The starting design is a 92-residue minibinder that sits with its first two helices and nearby loops against the strands and loops of its target, the bacterial Toluene-4-monooxygenase system protein D.

Target sequence: MSTAEPIADPVGPVLQVGEVARAVADAAVTDNPGCRVDIRDRGSYVRVEVEGGECVLRRETIAEELGRPFKMSELELIMPSFVGRIETGGDVFRFYLGTSARKEASS

Starting binder sequence: QFFFFGAMDWLVVFYKNLKEKGQKNLKKVMIDFVEDNRGNGEYNFSPEEMPEKLREYMKEVEERIKSASGEERKLLEEFLEAAKDLLRVVEQ

Co-folded model of the target and the binder:
Amino acid sequence: MSTAEPIADPVGPVLQVGEVARAVADAAVTDNPGCRVDIRDRGSYVRVEVEGGECVLRRETIAEELGRPFKMSELELIMPSFVGRIETGGDVFRFYLGTSARKEASS
Amino acid sequence: QFFFFGAMDWLVVFYKNLKEKGQKNLKKVMIDFVEDNRGNGEYNFSPEEMPEKLREYMKEVEERIKSASGEERKLLEEFLEAAKDLLRVVEQ
């Protein structure tokens, strides 16, 4: 699937491998309905990229995927990089294109 | 946790975490990571520029240590030591 064509306007986190990275990858699918999510394993880290220039990650979705309480500060500890720009908060991280401020105009 | 502000902080933390987990081939892993993320967000440098960036970062951290105390100072000292270790590793 992902080896056939790269996704358009990818944005999202680059994460150290582990249970949180797995939960975030699953949450990316849940929190970005209708968007193609591409997950690339680089061994020591994974790239989680959402097509279309916006990636939303919600604390509550990640917590559900983990089966335990979760703080977004835990995500920061294992996120050494990301594609795009980032807007952070205690409940939501949003990644977006640097040249296209936000995708909200098309929705 | 709220002290993560830029690429060098994240790079040093990533290195520290990998070393604590016993990651093999740390030099190769860190070089490959910087190359794979070159041009993304905060990573505007190449693997060849890592020694210079680490030295600049270390100077910044050393200045902050001079006015820091308690837990902040301990964390900055840990980041400084990790940066020194990473510098040595990438220059081998």

The binder's W10, F14 and F33 gather around target P80, with both phenylalanines also resting on target Y45. Alongside them, binder D36 and N37 make polar contacts with a patch formed by target R42, R47 and S81. All structures and binding effects described here are computed by a model, and none is measured in an experiment.

What does D36P do in the binder's second helix, where the aspartate forms salt bridges with target R42 and R47, and both hydrogen-bonds to and lies against target Y45? The mutant ranks far worse than the start. The model cannot place it reliably, probably because proline removes the negative charge and disrupts the helix as well.

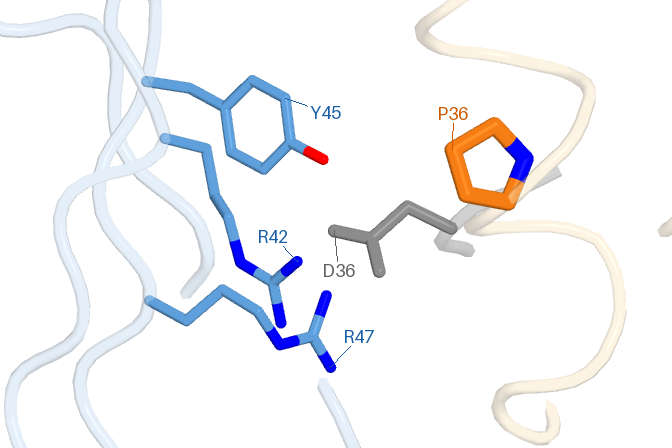
D36P beside target R42, Y45 and R47, with the old side chain in gray, the new one in orange and target residues in blue. Each close-up shows one of several predicted models, with close polar atoms joined by dashes; the text goes by what most predictions agree on, which may be fewer bonds.

Binder L18, in the first helix, only grazes target S44, so how does L18Y fare? It is predicted to bind worse than the start. No dependable arrangement emerges, though one possibility is that the site lacks room for a ring.

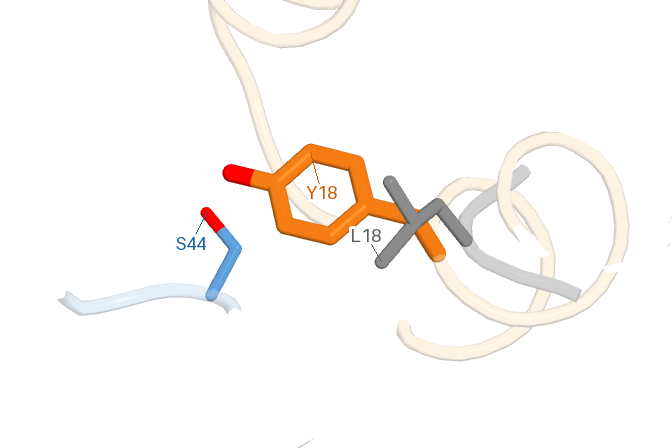
L18Y beside target S44.

What if F33Y adds a hydroxyl to the second-helix ring that rests on target Y45 and P80? This mutant is a poorer predicted binder than the start. Its placement is uncertain, but the hydroxyl may crowd the site or be buried without a partner.

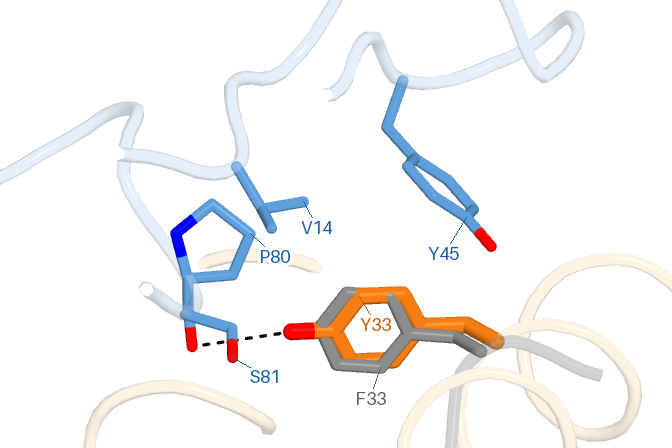
F33Y with target V14, Y45, P80 and S81.

How does L18F compare, with phenylalanine replacing the leucine that brushes target S44? It ranks far worse than the start, and the model finds no convincing fit. Since both aromatic replacements lose, ring bulk seems a likelier problem than tyrosine's hydroxyl.

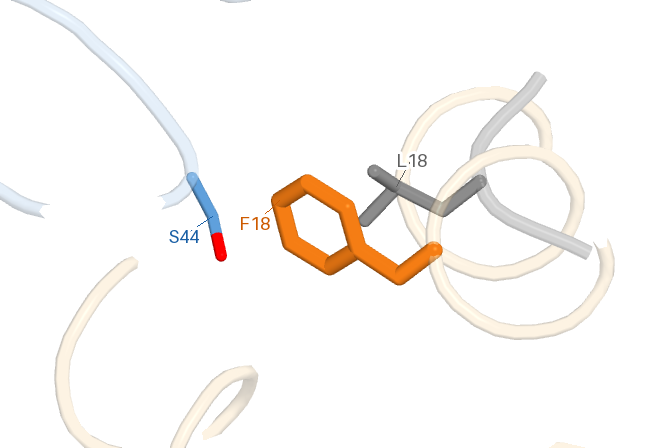
L18F beside target S44.

What follows when F33A trims the ring lying against target Y45 and P80 to a methyl group? By the model, the mutant is much less likely to bind than the start. It has no clear docking position, plausibly because alanine leaves a gap in the hydrophobic contact.

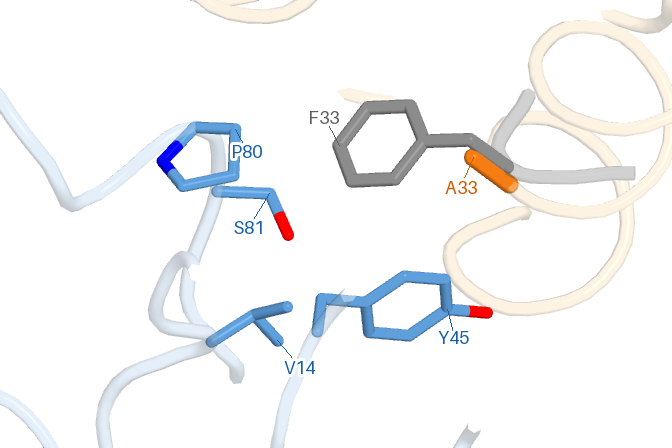
F33A with target V14, Y45, P80 and S81.

And what of F33W, which enlarges that same ring against target Y45 and P80? It is predicted to diminish binding greatly, so the start remains the best design so far. The complex is again uncertain, but losses with smaller, larger and more polar residues suggest a site closely matched to phenylalanine.

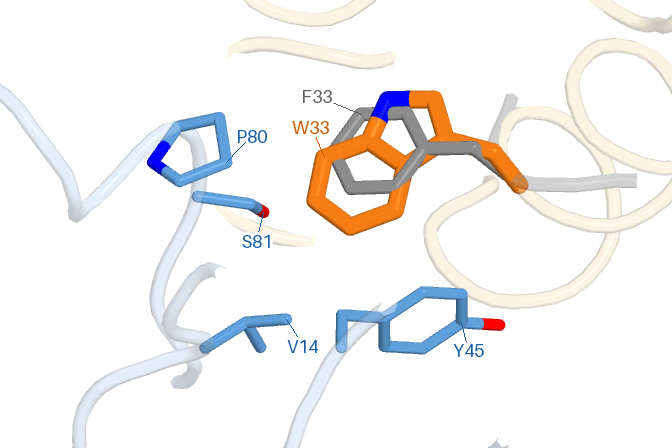
F33W with target V14, Y45, P80 and S81.

What happens when G41A, at a loop glycine that skims target F82 and G84, is paired with V90L, at a fourth-helix valine with no lasting target contact? The mutant ranks better and becomes the best design so far. A41 now nestles against target S81 and F82, while L90 stays out of the interface. The added methyl may fill a small gap, although neither substitution is tested alone.

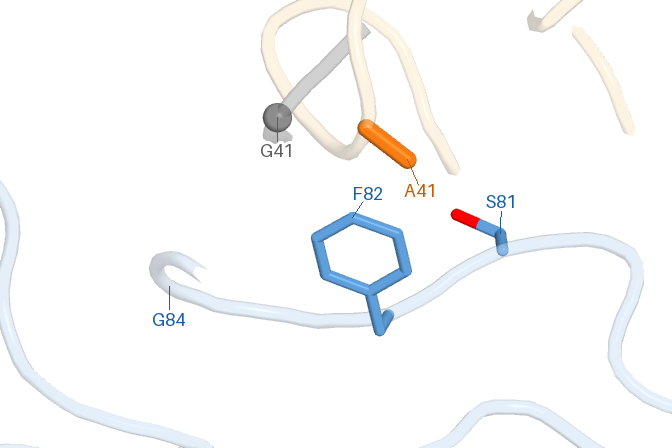
G41A with target S81, F82 and G84.

In this new background, what is the effect of F14K, at a first-helix ring touching target Q16 and P80? The mutant is predicted to bind far worse. The model settles on no trustworthy complex, and a flexible, charged lysine is presumably a poor substitute for a flat face against proline.

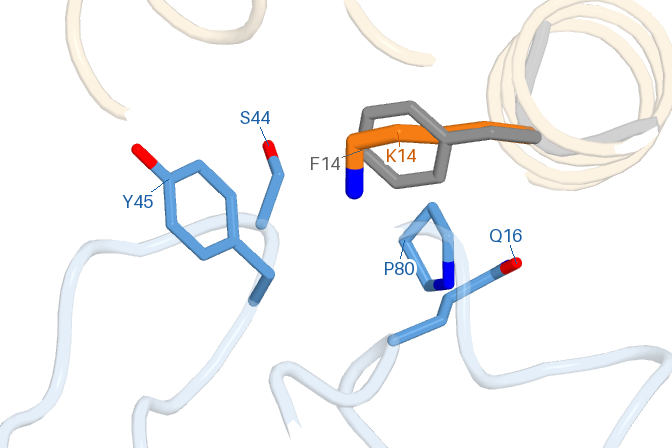
F14K, laid onto the earlier design's pose, with target Q16, S44, Y45 and P80.

How does W10H fare in the first helix, where tryptophan leans on target P80 and F82? It is a better predicted binder and is carried forward. H10 keeps the P80 contact and gives up F82, while binder F14 gains packing against target Y45, and binder D36 against target R47. A less bulky, more polar residue may let the helices settle more closely.

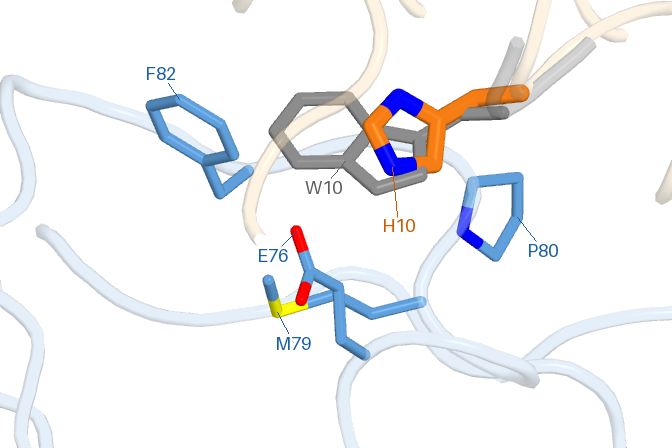
W10H with target E76, M79, P80 and F82.

Binder N37, in the second helix, hydrogen-bonds to target R47 and S81 and presses against the serine, so what does N37D do? It ranks far worse than the best design so far. D37 forms a salt bridge with R47 and still bonds to S81, but the binder shifts. Although binder E42 reaches target F82, D36 loses its packing and backbone hydrogen bond with R47, and A41 leaves S81. The new carboxylate may compete with D36 for the arginine.

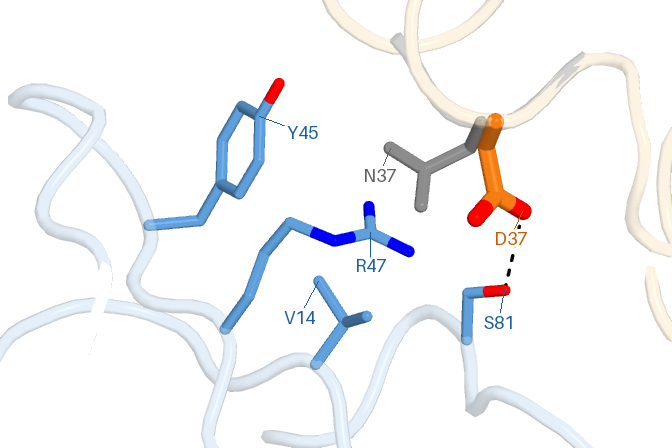
N37D with target V14, Y45, R47 and S81.

What comes of N40S with A41P, in the loop where asparagine meets target V83 and alanine meets target S81 and F82? The pair is predicted to diminish binding sharply. S40 only brushes F82, and P41 has no stable contact. Binder E42 picks up F82, but D36 loses some contact with target R47, and N37 with S81. Proline may reshape the loop, though the shorter serine could share the blame.

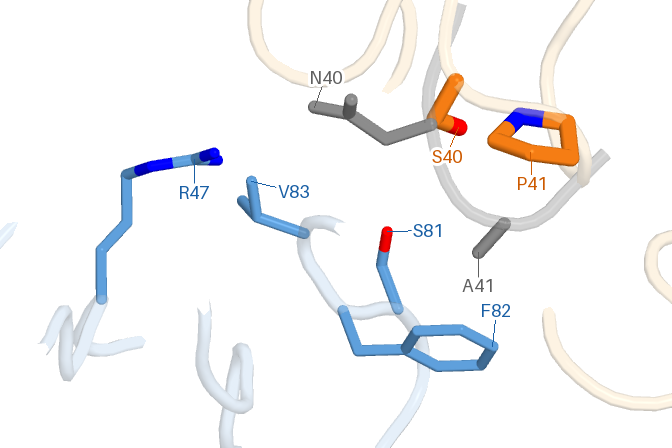
N40S and A41P with target R47, S81, F82 and V83.

How about N17R, at a first-helix asparagine that touches and hydrogen-bonds to target Q16, together with M30V, at a second-helix methionine without steady target contact? This mutant is less likely to bind, by the model. R17 lies against target Q16 and I78 and bonds to the backbone of target L77, while V30 remains unengaged. Losing the Q16 hydrogen bond and D36's packing on target R47 may outweigh these gains, or valine may weaken its helix.

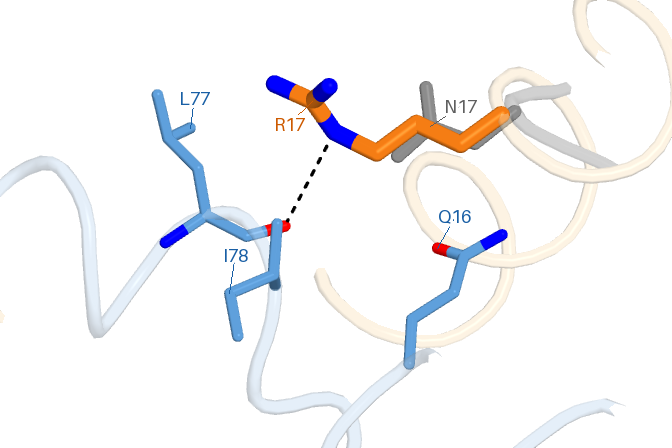
N17R with target Q16, L77 and I78.

What does H10R do where the binder's histidine rests on target P80? It is predicted to boost binding, making this the best design so far. R10 still lies along P80 and now hydrogen-bonds to its backbone. Binder N17 gains a bond to the backbone of target L77, though D36 loses its packing on target R47. Arginine probably suits the site by combining a nonpolar stem with a tip that donates hydrogen bonds.

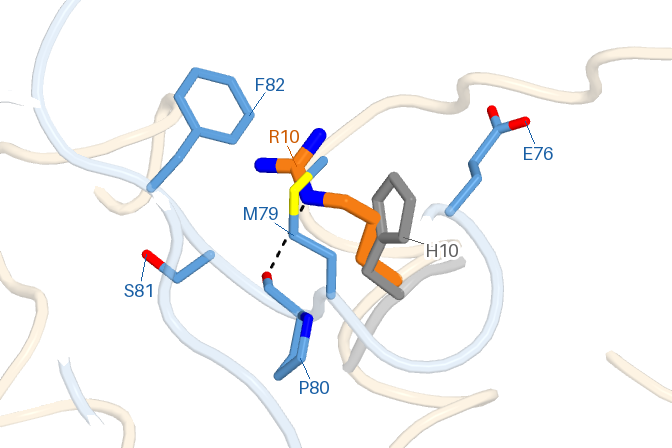
H10R with target E76, M79, P80, S81 and F82.

Binder F14 now touches target Q16, Y45 and P80, while binder loop residue Y43 bonds to the P80 backbone and rests on target S81, so how does F14I with Y43L fare? The result is a much poorer predicted binder. I14 retains only P80, and L43 holds no steady contact. Binder N17 also loses its bond to target L77, and F33 its contact with S81. The aliphatic replacements seem to lack the rings' reach, but their separate costs are unknown.

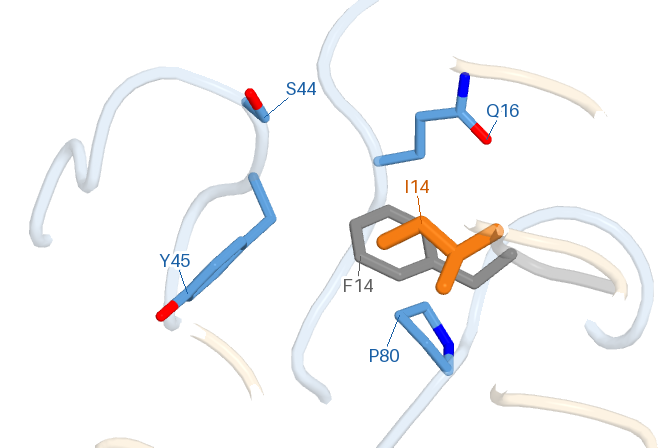
F14I with target Q16, S44, Y45 and P80.

What if K21E reverses the charge of a first-helix lysine that hydrogen-bonds to the backbone of target V17? The mutant ranks about the same and is not kept. E21 bonds to target Q16 instead, so the new polar contact may simply offset the lost one.

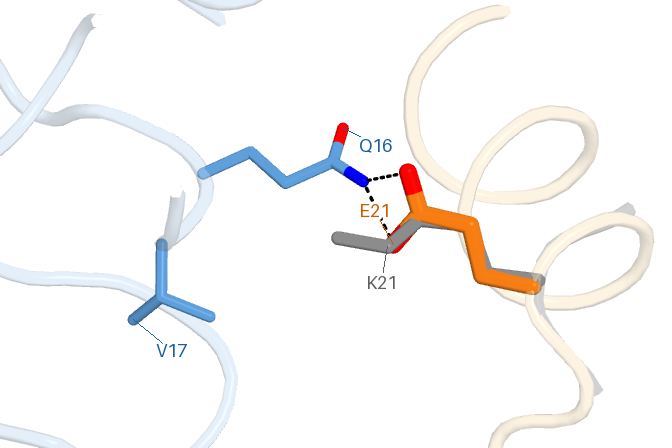
K21E with target Q16 and V17.

How does D36N with A41V turn out, given that the aspartate engages target R42, Y45 and R47 and the alanine sits against target S81 and F82? It is predicted to bind far worse. N36 scarcely reaches the old partners, and V41 loses steady contact. Binder N40 gains a hydrogen bond to S81, but N37 loses its own, F33 leaves S81, and binder Q23 lets go of target S44. The missing charge is a likely cause, though valine may also crowd the loop.

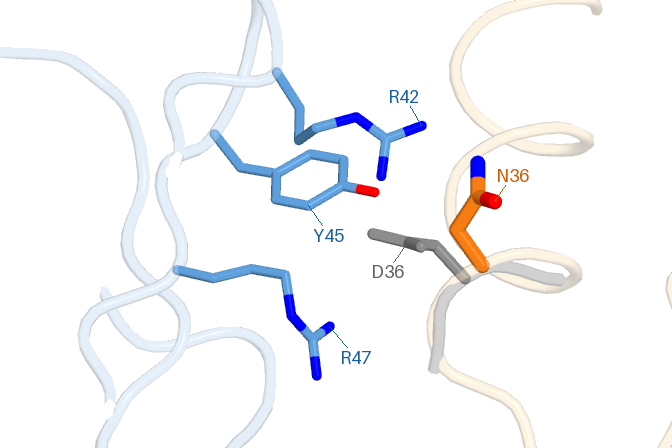
D36N with target R42, Y45 and R47.

What does F3R change near the binder's N-terminus, where a loop phenylalanine grazes target E76? Predicted binding is essentially unchanged, and F3 stays. R3 also only grazes E76, suggesting that opposite charges add little unless they actually pair.

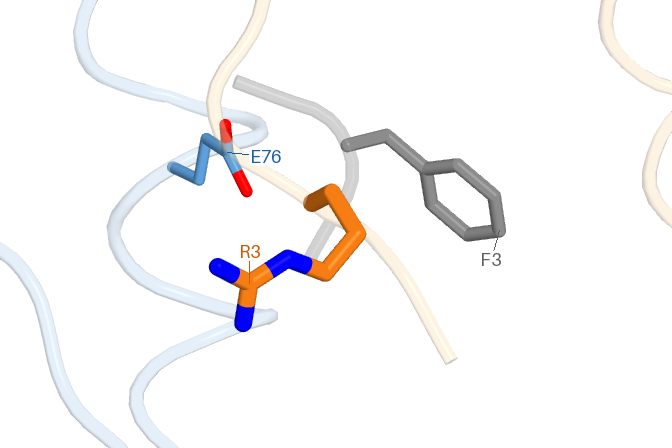
F3R beside target E76.

What results from R10M, at the arginine that touches target P80 and bonds to its backbone, combined with V29S, at a second-helix valine that skims target S44? The mutant ranks far worse. M10 contacts target P80 and F82, as tryptophan did, without the hydrogen bond. S29 makes no lasting contact, and binder Q23 loses its bond to S44. Either substitution could be responsible, through lost polar contacts.

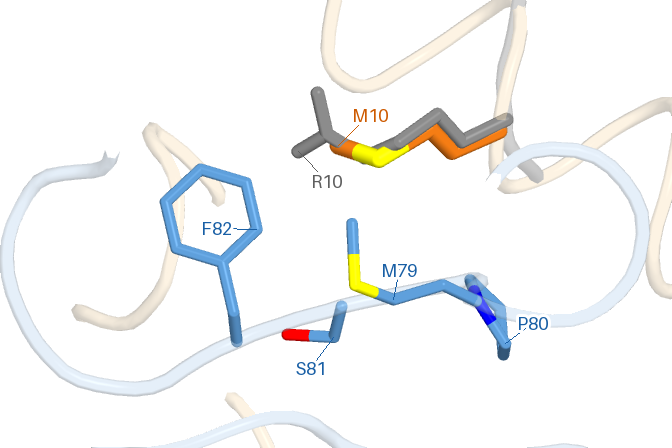
R10M with target M79, P80, S81 and F82.

The best design overall is the one reached with H10R. It differs from the start by W10R, G41A and V90L, ranks far better, and has a confidently predicted interface.

Final binder sequence: QFFFFGAMDRLVVFYKNLKEKGQKNLKKVMIDFVEDNRGNAEYNFSPEEMPEKLREYMKEVEERIKSASGEERKLLEEFLEAAKDLLRVLEQ

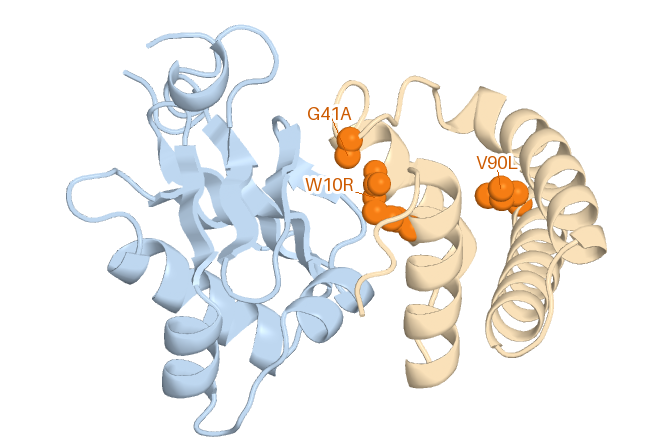
The whole final complex, with the target in pale blue, the binder in pale orange and side chains that differ from the start as orange spheres.

For this target, the predictions favor a binder that covers target Y45 and P80 with phenylalanines at positions 14 and 33, and offers hydrogen bonds to the P80 backbone from R10 and Y43. They favor an aspartate at binder position 36 facing target R42 and R47, next to a neutral N37 linking target R47 and S81. Around this core, a small A41 fits against target S81 and F82, and N17 bonds to target Q16 and L77, although the evidence for both comes from paired substitutions. Binder positions 3 and 21 tolerate the charge changes tried. The predictions disfavor aromatic rings at binder position 18, lysine at 14, resizing or hydroxylating F33, proline at 36 and a second acid at 37.